Researcher: The target is a VOC family protein, with this sequence: MPGPRPQYREGYYGGFLLDPDGNSVEAVHYDAARRPGSIDHLWIRVADVVESKRFYETVAPHAGFRLNADTPDRAQFVGEAGSFSLVSGQPTEEAHLAFPASENGAVEAFHCALISAGYRDNGAPGERPVYHEGYYGAFVLDPDGNNVELVNHNRGS

The starting minibinder is: LSASRETVIVTLRYPDGSESVPPKRRASRADVEYDPRAGSADVTFFNAAGEPDLDVSFDVRENPPTEVETIAGDRKTIRRLPR

Structure prediction before any mutation:
């Protein structure tokens, strides 16, 4: 029988990719170091790299990542939690990307910026206790209809 | 007619008993490419048309996995990885 699953220590907050049920790959952000075996990179397929790059560049200052490199058919973004690339192809379906926020105001600023830029709303800033007490998130759709979220978990410590 | 999708769960298991588990996905299949030289384990989920849909790479340089378990619907397979 497998023993306890000590993949993460208490106090980690992560969320880089969620499934439709809200389960995440723990893209763990250590204050001091990355854990071995954490997500290093994510490839998301997009119909139009230029349009998707513009979308993710709008998200970037709110989510703590930046454009690192691009070509006509790919764009790579890097942050402390990991990195991801947009690559030209048949768009990824039913993806949910979640980026951590340190306070509720950052979640609100993210949503306001993306809606003001004309992107599709998928959930105004607010509490989502169905996930857990203190969950405060906002959601927008990327150009291919994939869900992008900033979330402040509001967990003590 | 597109390929059937089912719930697919991929688990990377490490020598210390820990695991890395991408989010489960509705997919026609998932492939795992382990590259011990690059120190990466890349999971590719495929859509209903059998095309690559989403790729997730794990950095395993300092903790190489020993096996991959894939659950697709009610079927389980285990693949032992080389050192």
């Amino acid at each position: 029988m497998p023993g306890p699953r000590p993949q993460y220590r208490e106090g980690y907050y992560g969320g880089f990719l969620l499934d439709p049920d809200g389960n995440s790959v723990e893209a763990v952000h250590y204050d001091a170091a990355r854990r071995p075996g954490s997500i290093d990179h994510l490839w998301i397929r997009v119909a139009d790299v230029v349009e998707s790059k513009r979308f993710y560049e709008t998200v970037a200052p709110h989510a703590g990542f930046r454009l690192n490199a691009d070509t006509p058919d790919r764009a790579q973004f890097v942050g402390e939690a990991g990195s991801f690339s947009l690559v030209s192809g048949q768009p990824t379906e039913e993806a949910h990307l979640a980026f951590p926020a340190s306070e509720n105001g950052a979640v609100e600023a993210f949503h306001c910026a993306l809606i003001s830029a004309g992107y599709r709303d998928n959930g105004a800033p607010g509490e989502r206790p169905v996930y857990h007490e203190g969950y405060y998130g906002a959601f927008v759709l990327d150009p291919d209809g994939n869900n992008v979220e900033l979330v402040n978990h509001n967990r003590g410590s | 007619l597109s390929a059937s999708r089912e719930t697919v769960i991929v688990t990377l298991r490490y020598p210390d008993g820990s695991e890395s588990v991408p989010p489960k996905r509705r997919a026609s299949r998932a492939d795992v490419e382990y590259d011990p030289r690059a120190g990466s384990a890349d999971v590719t989920f495929f859509n209903a048309a059998g095309e690559p849909d989403l790729d997730v790479s794990f950095d395993v340089r300092e903790n190489p996995p020993t096996e991959v378990e894939t659950i697709a619907g009610d079927r389980k397979t285990i693949r032992r990885l080389p050192r």

Modeller: Every structure and outcome here is a computed prediction, with no experiment behind it.

Researcher: True or false: the binder mutations L54Y and F58L strengthen predicted binding.

Modeller: False; it gets far weaker. In the parent sequence, both residues lie on binder strand 5, where Leu54 rests against target Leu17, Leu42 and Thr92, and Phe58 against target Ser38 and Ile39. The mutant has no reliable bound structure. Reshaping these hydrophobic side chains may spoil the fit, though either mutation could be responsible.

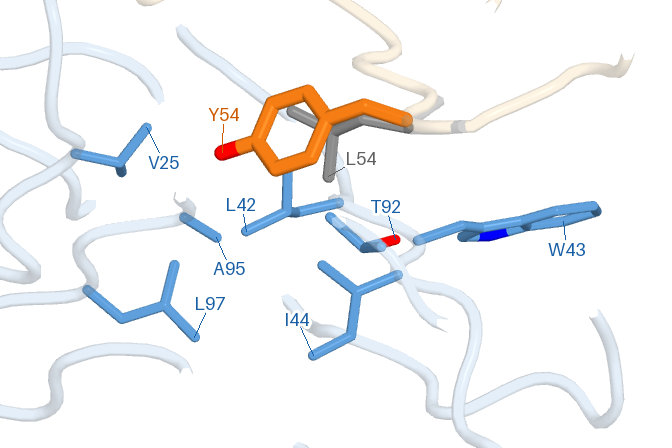
L54Y near target Leu42, Ile44 and Thr92, with the old side chain gray, the new one orange and target residues blue. Each close-up shows one of several predicted models, with close polar atoms joined by dashes; the text follows the consensus of the predictions, so the two can differ.

Researcher: How do V21Y and V56Y alter the interaction?

Modeller: They leave its predicted strength about the same, so neither is kept. On binder strand 2, Val21 only grazes target Val25, and Tyr21 only grazes target Arg5, Gln7 and Tyr8. Binder Tyr56 keeps valine's contact with target Ile39 and adds Leu42. However, the binder shifts and loses contacts with target Leu17, Asp19 and Glu93, which may cancel the gain.

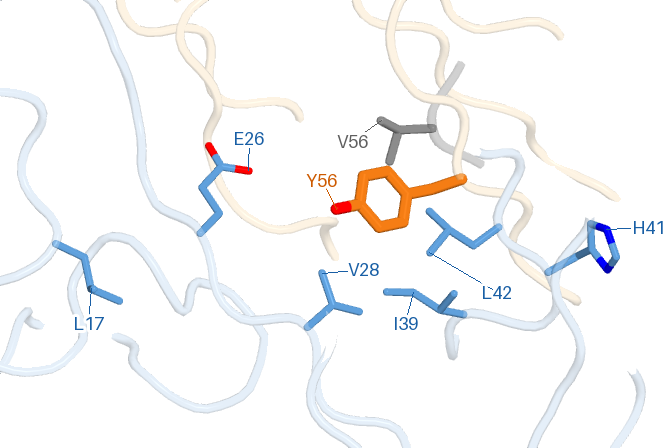
V56Y near target Leu17, Ile39 and Leu42.

Researcher: After F58Y, is the binder expected to bind more or less avidly?

Modeller: Far less avidly, the prediction suggests. Binder Phe58 lies against target Ser38 and Ile39, whereas the tyrosine mutant cannot be placed with confidence. Tyrosine adds only a hydroxyl, so this spot probably lacks either room or a hydrogen-bond partner for it.

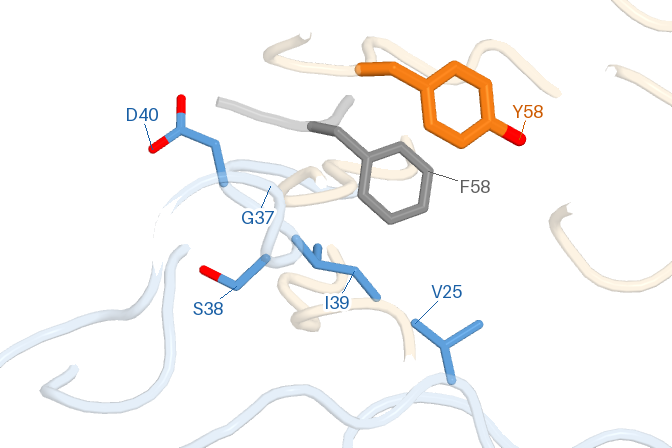
F58Y laid onto the parent sequence's pose, near target Gly37, Ser38 and Ile39.

Researcher: Does modelled binding survive E19I, P22T, L54H and V60A intact?

Modeller: No, it weakens. Binder Ile19 loses glutamate's salt bridge to target Arg5. Binder His54 touches target Ile44 and Thr92, giving up Leu17 and Leu42, and the pose moves. Binder positions 22 and 60 make no lasting contact before or after. A polar histidine may suit those target leucines poorly, but its effect is not isolated.

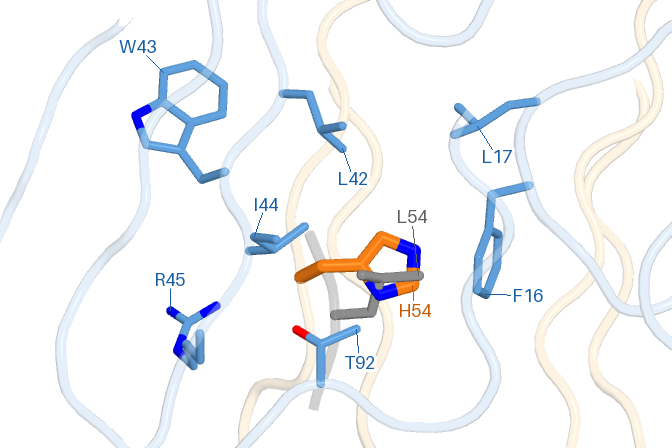
L54H near target Leu17, Leu42, Ile44 and Thr92.

Researcher: Is the E62R mutant predicted to out-bind the parent sequence?

Modeller: No, it ties, and the parent sequence stays. Neither glutamate nor arginine at this binder loop position steadily touches the target, which may be why reversing the charge matters little. Binder Leu54 loses its contact with target Leu17 at no evident cost.

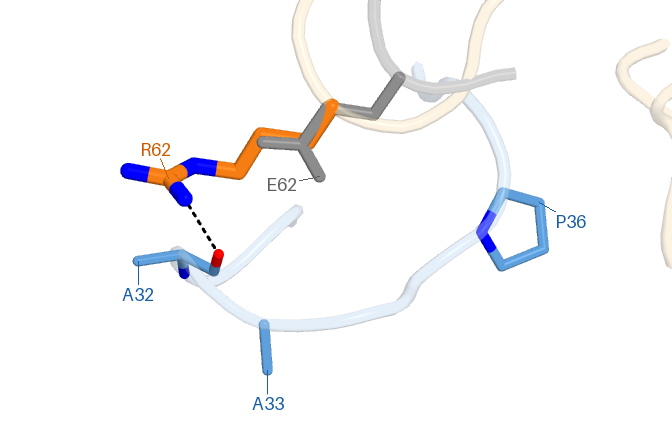
E62R with target Ala32, Ala33 and Pro36.

Researcher: True or false: E51N with P52L strengthens computed binding.

Modeller: False; it gets much weaker. In the loop before binder strand 5, Glu51 brushes target Gln90 and Pro52 leans on target Arg45. No dependable pose emerges for the mutant. Proline's rigid ring may help position the strand, although the two mutations cannot be separated here.

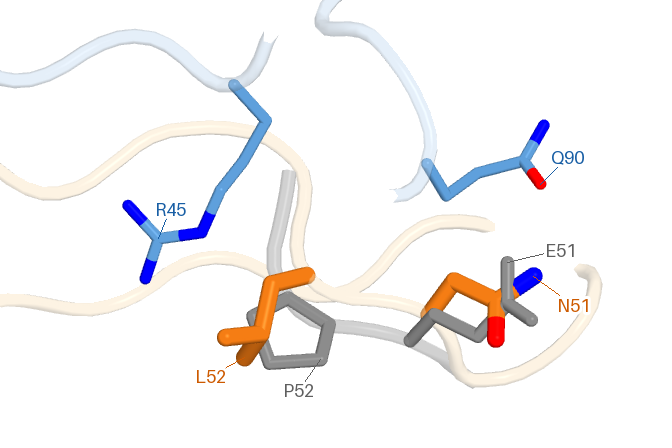
P52L and E51N near target Arg45 and Gln90.

Researcher: State how R5Y alters the interaction.

Modeller: The predicted interaction is diminished. Binder Arg5, in a loop, forms salt bridges with target Glu93 and Glu94, while tyrosine scarcely reaches Glu93. Losing a positive charge beside this acidic pair is the likely cost. Binder Leu54 also parts from target Leu17.

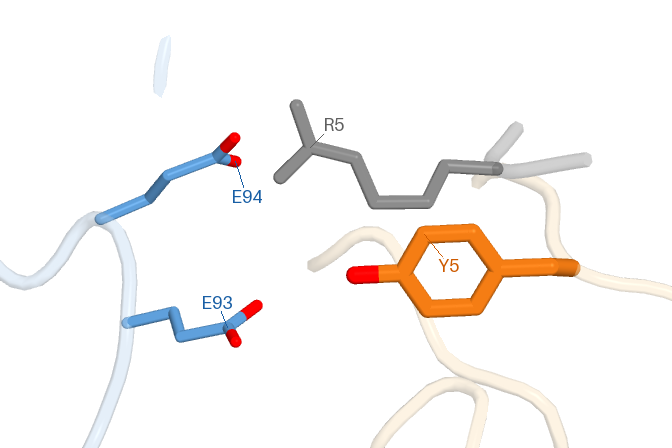
R5Y near target Glu93 and Glu94.

Researcher: After D55E and V56R, is modelled binding more or less avid?

Modeller: Much less avid, it seems. Binder Asp55 pairs its backbone with target Trp43 and forms a salt bridge to target Arg45, while binder Val56 touches target Ile39. The mutant's placement is uncertain. A charged arginine beside isoleucine could be unfavorable, as could a longer acid at position 55.

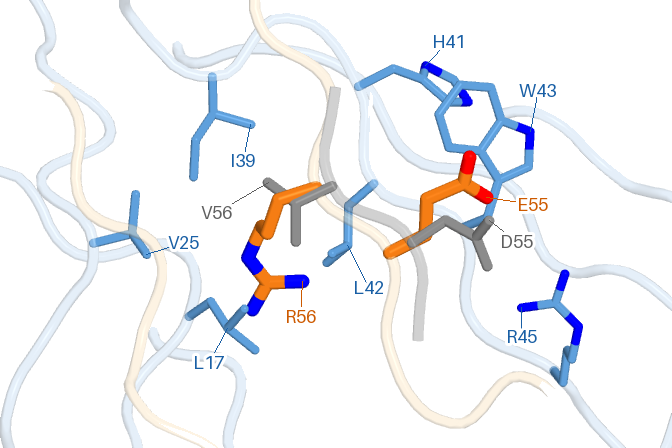
D55E and V56R laid onto the parent sequence's pose, near target Ile39, Trp43 and Arg45.

Researcher: Does predicted binding come through D53E and N63S intact?

Modeller: No, it weakens. Binder Asp53, on strand 5, contacts target Thr92 and hydrogen-bonds to the backbone of target Glu93. Glutamate keeps Thr92 but loses the Glu93 bond, perhaps because it is one carbon longer. Binder Ser63 touches target Pro36, as asparagine does. Elsewhere, binder Pro52 gains a backbone bond to target Arg45, but binder Arg5 loses its salt bridge to target Glu94.

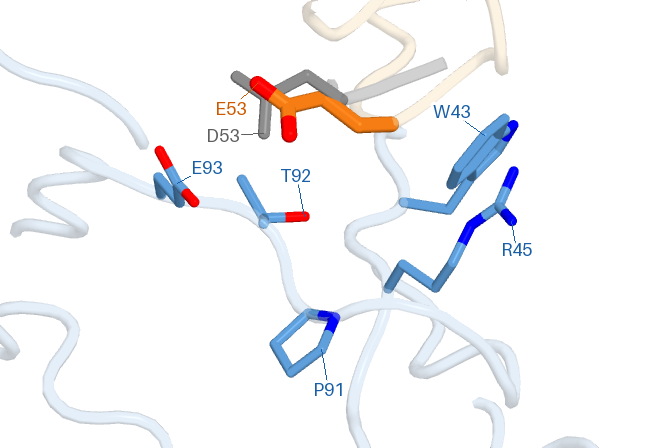
D53E near target Pro91, Thr92 and Glu93.

Researcher: Can a mutant with R13V, S18K, D53L and S57Q out-bind the parent sequence?

Modeller: No, it is predicted to fall far short, with no trustworthy pose. Binder Arg13 sits near the like-charged target Arg5, and binder Ser18 has no steady partner. Leucine cannot make binder Asp53's side-chain hydrogen bond, and glutamine may crowd target His41 and Trp43, where binder Ser57 rests. Either could outweigh any relief of repulsion.

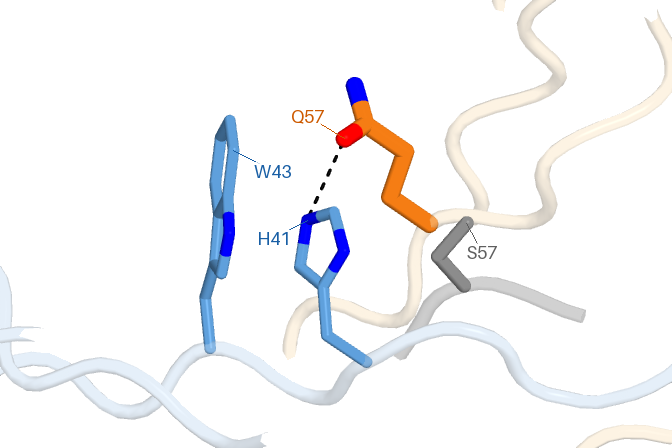
S57Q near target His41 and Trp43.

Researcher: True or false: S57G strengthens predicted binding.

Modeller: True, it improves, and this mutant becomes the parent sequence. Binder Gly57 keeps the backbone hydrogen bonds to target Asp40 and His41 while shedding serine's packing against target His41 and Trp43. Binder Asp42 now hydrogen-bonds to that histidine, and binder Pro23 reaches target Leu18. Removing the side chain plausibly makes room for the new bond.

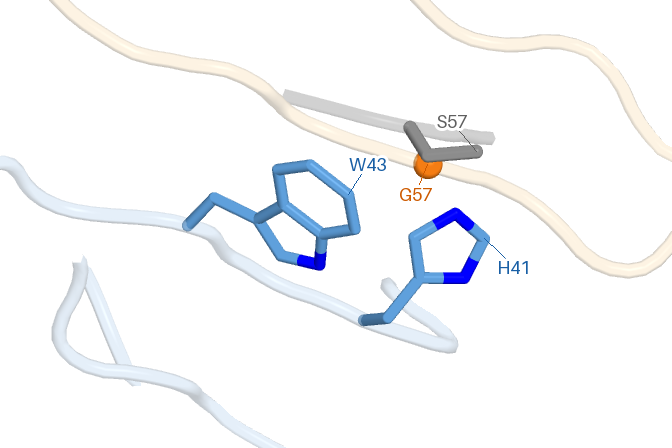
S57G near target His41 and Trp43.

Researcher: How do D42H, D53S, V56Y and G57K alter the interaction?

Modeller: The computed interaction is greatly diminished, and no convincing complex forms. The mutations remove binder Asp42, which bonds to target His41, and binder Asp53, which bonds to target Glu93. They also put a long lysine where glycine pairs with the target strand. Binder Tyr56, beside target Ile39, is tolerated in an earlier mutant, so the other three are likelier causes.

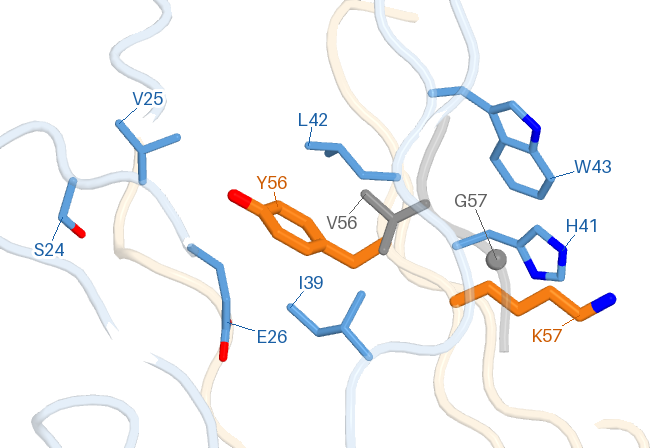
V56Y and G57K near target Ile39, His41, Leu42 and Trp43.

Researcher: After D53W, does the binder hold the target more or less avidly?

Modeller: Far less avidly, by prediction. Binder Trp53 keeps the contacts with target Thr92, lies against target Glu93 and bonds to the backbone of target Pro91, but loses aspartate's bond to the Glu93 backbone. The site may prefer a short acid, although the contacts do not explain so large a drop.

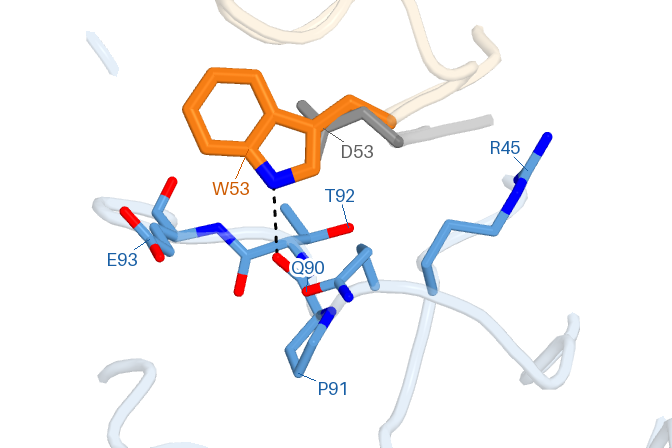
D53W near target Pro91, Thr92 and Glu93.

Researcher: Does modelled binding survive R25K and D59N intact?

Modeller: Yes, and it improves, so both join the parent sequence. Binder Lys25, on strand 2, retains arginine's hydrogen bond to the backbone of target Glu93. Binder Asn59, on strand 5, still touches target Asp40, but without aspartate's negative charge. Relieving that repulsion is a plausible reason, though the pose also shifts and neither mutation appears alone.

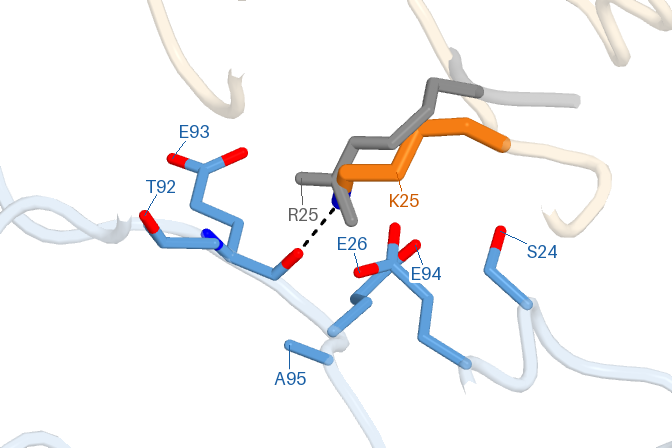
R25K near target Thr92, Glu93 and Glu94.

Researcher: Can the D55Q mutant out-bind the parent sequence?

Modeller: No, its predicted binding falls short. Binder Gln55 keeps the backbone pairing with target Trp43 and adds hydrogen bonds to target His41 and Trp43. However, aspartate's salt bridge to target Arg45 disappears, the binder moves, and its Asp42 lets go of target His41. The new bonds apparently do not repay those losses in this sequence.

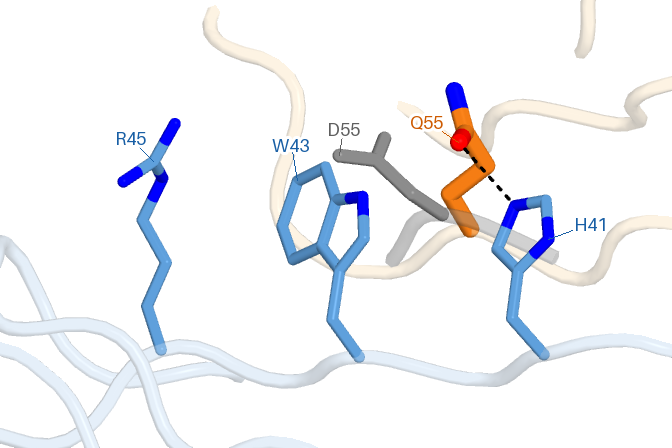
D55Q near target His41, Trp43 and Arg45.

Researcher: True or false: E19T strengthens computed binding.

Modeller: False; it gets weaker. In the current parent sequence, Glu19 on strand 2 has no stable target contact, and threonine only skims target Val28. Binder Lys24 loses target Leu18, while binder Asn59 gains a backbone bond to target Gly37. These changes offer no clear explanation.

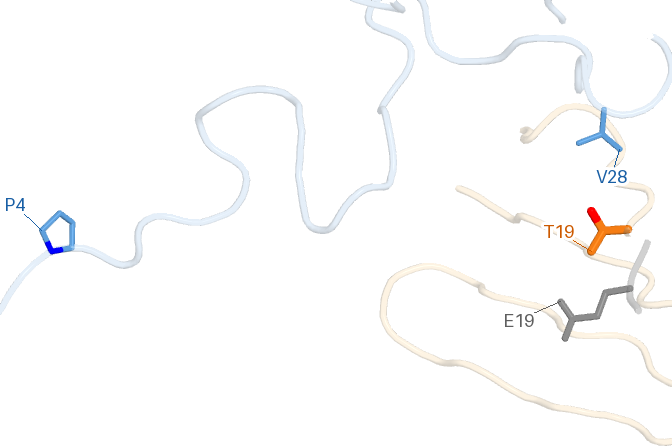
E19T with target Pro4 and Val28.

Researcher: State how Y14F, S20N, P22V and D55Q together alter the interaction.

Modeller: The predicted interaction is enhanced, and all four enter the parent sequence. On binder strand 1, Tyr14 hardly meets target Gly37, whereas Phe14 settles against target Pro36. Binder Asn20 keeps serine's contacts with Gly37 and also reaches Pro36, as does binder Ser18. Binder position 22 still has no steady contact, and Gln55 again trades its salt bridge for hydrogen bonds. In the shifted pose, binder Lys24 and Arg26 engage target Glu93 in place of Lys25. Since D55Q alone is unfavorable, its effect may depend on context, or the packing around Pro36 may outweigh it.

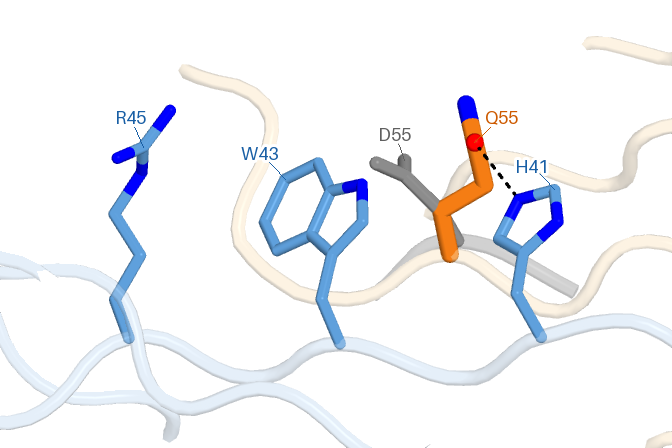
D55Q beside target His41, Trp43 and Arg45.

Researcher: After R5S and P52L, is binding expected to be more or less avid?

Modeller: Less avid, in the prediction, so neither is kept. Binder Arg5 no longer has a steady partner, and serine finds none. Binder Leu52 touches target Trp43 but loses proline's backbone hydrogen bond to target Arg45. Both mutants carrying P52L fare poorly, which suggests proline matters without isolating it.

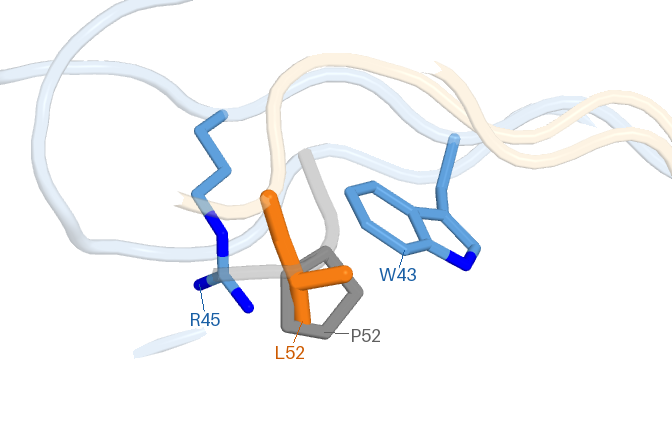
P52L near target Trp43 and Arg45.

Researcher: Which design is best overall?

Modeller: The one carrying Y14F, S20N, P22V, R25K, D55Q, S57G and D59N. It is predicted to bind far better than the start, with a confidently modelled interface.

Its sequence is: LSASRETVIVTLRFPDGSENVVPKKRASRADVEYDPRAGSADVTFFNAAGEPDLQVGFNVRENPPTEVETIAGDRKTIRRLPR

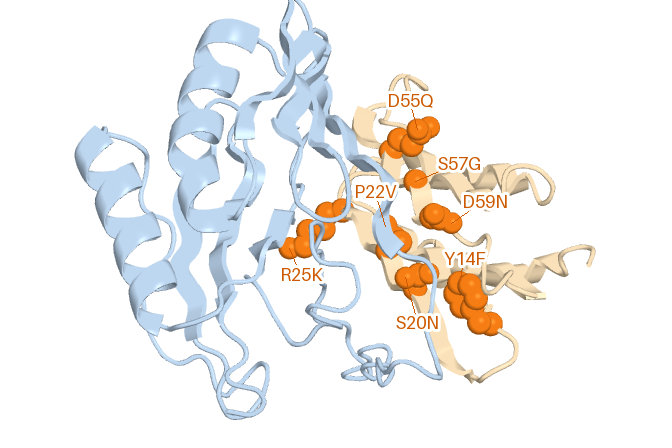
The whole final complex, with the target pale blue, the binder pale orange and side chains that differ from the start as orange spheres.

Researcher: What does this target want from a binder?

Modeller: The predictions favor a binder whose strand 5 pairs with the target backbone, through positions 55, 57 and 59, from target Ser38 to Trp43. Along it they favor Leu54 and Phe58 against target Leu42, Ile44 and Ile39, with valine or apparently tyrosine at 56. They also favor a short Asp53 beside target Thr92, glycine at 57 and probably a neutral residue at 59. Binder Gln55 is supported only alongside its companion mutations.

Around that strand, the best modelled interface has binder Phe14, Ser18 and Asn20 on target Pro36, binder Pro52 at target Arg45, and basic binder residues, Lys24 and Arg26, by the acidic loop holding target Glu93 and Glu94. The predictions argue against tyrosine at binder position 58, threonine at 19 and replacing Asp53, especially with tryptophan. Less certainly, because these come in combinations, they disfavor leucine at 52, polar rings at 54, arginine at 56 and long side chains at 57.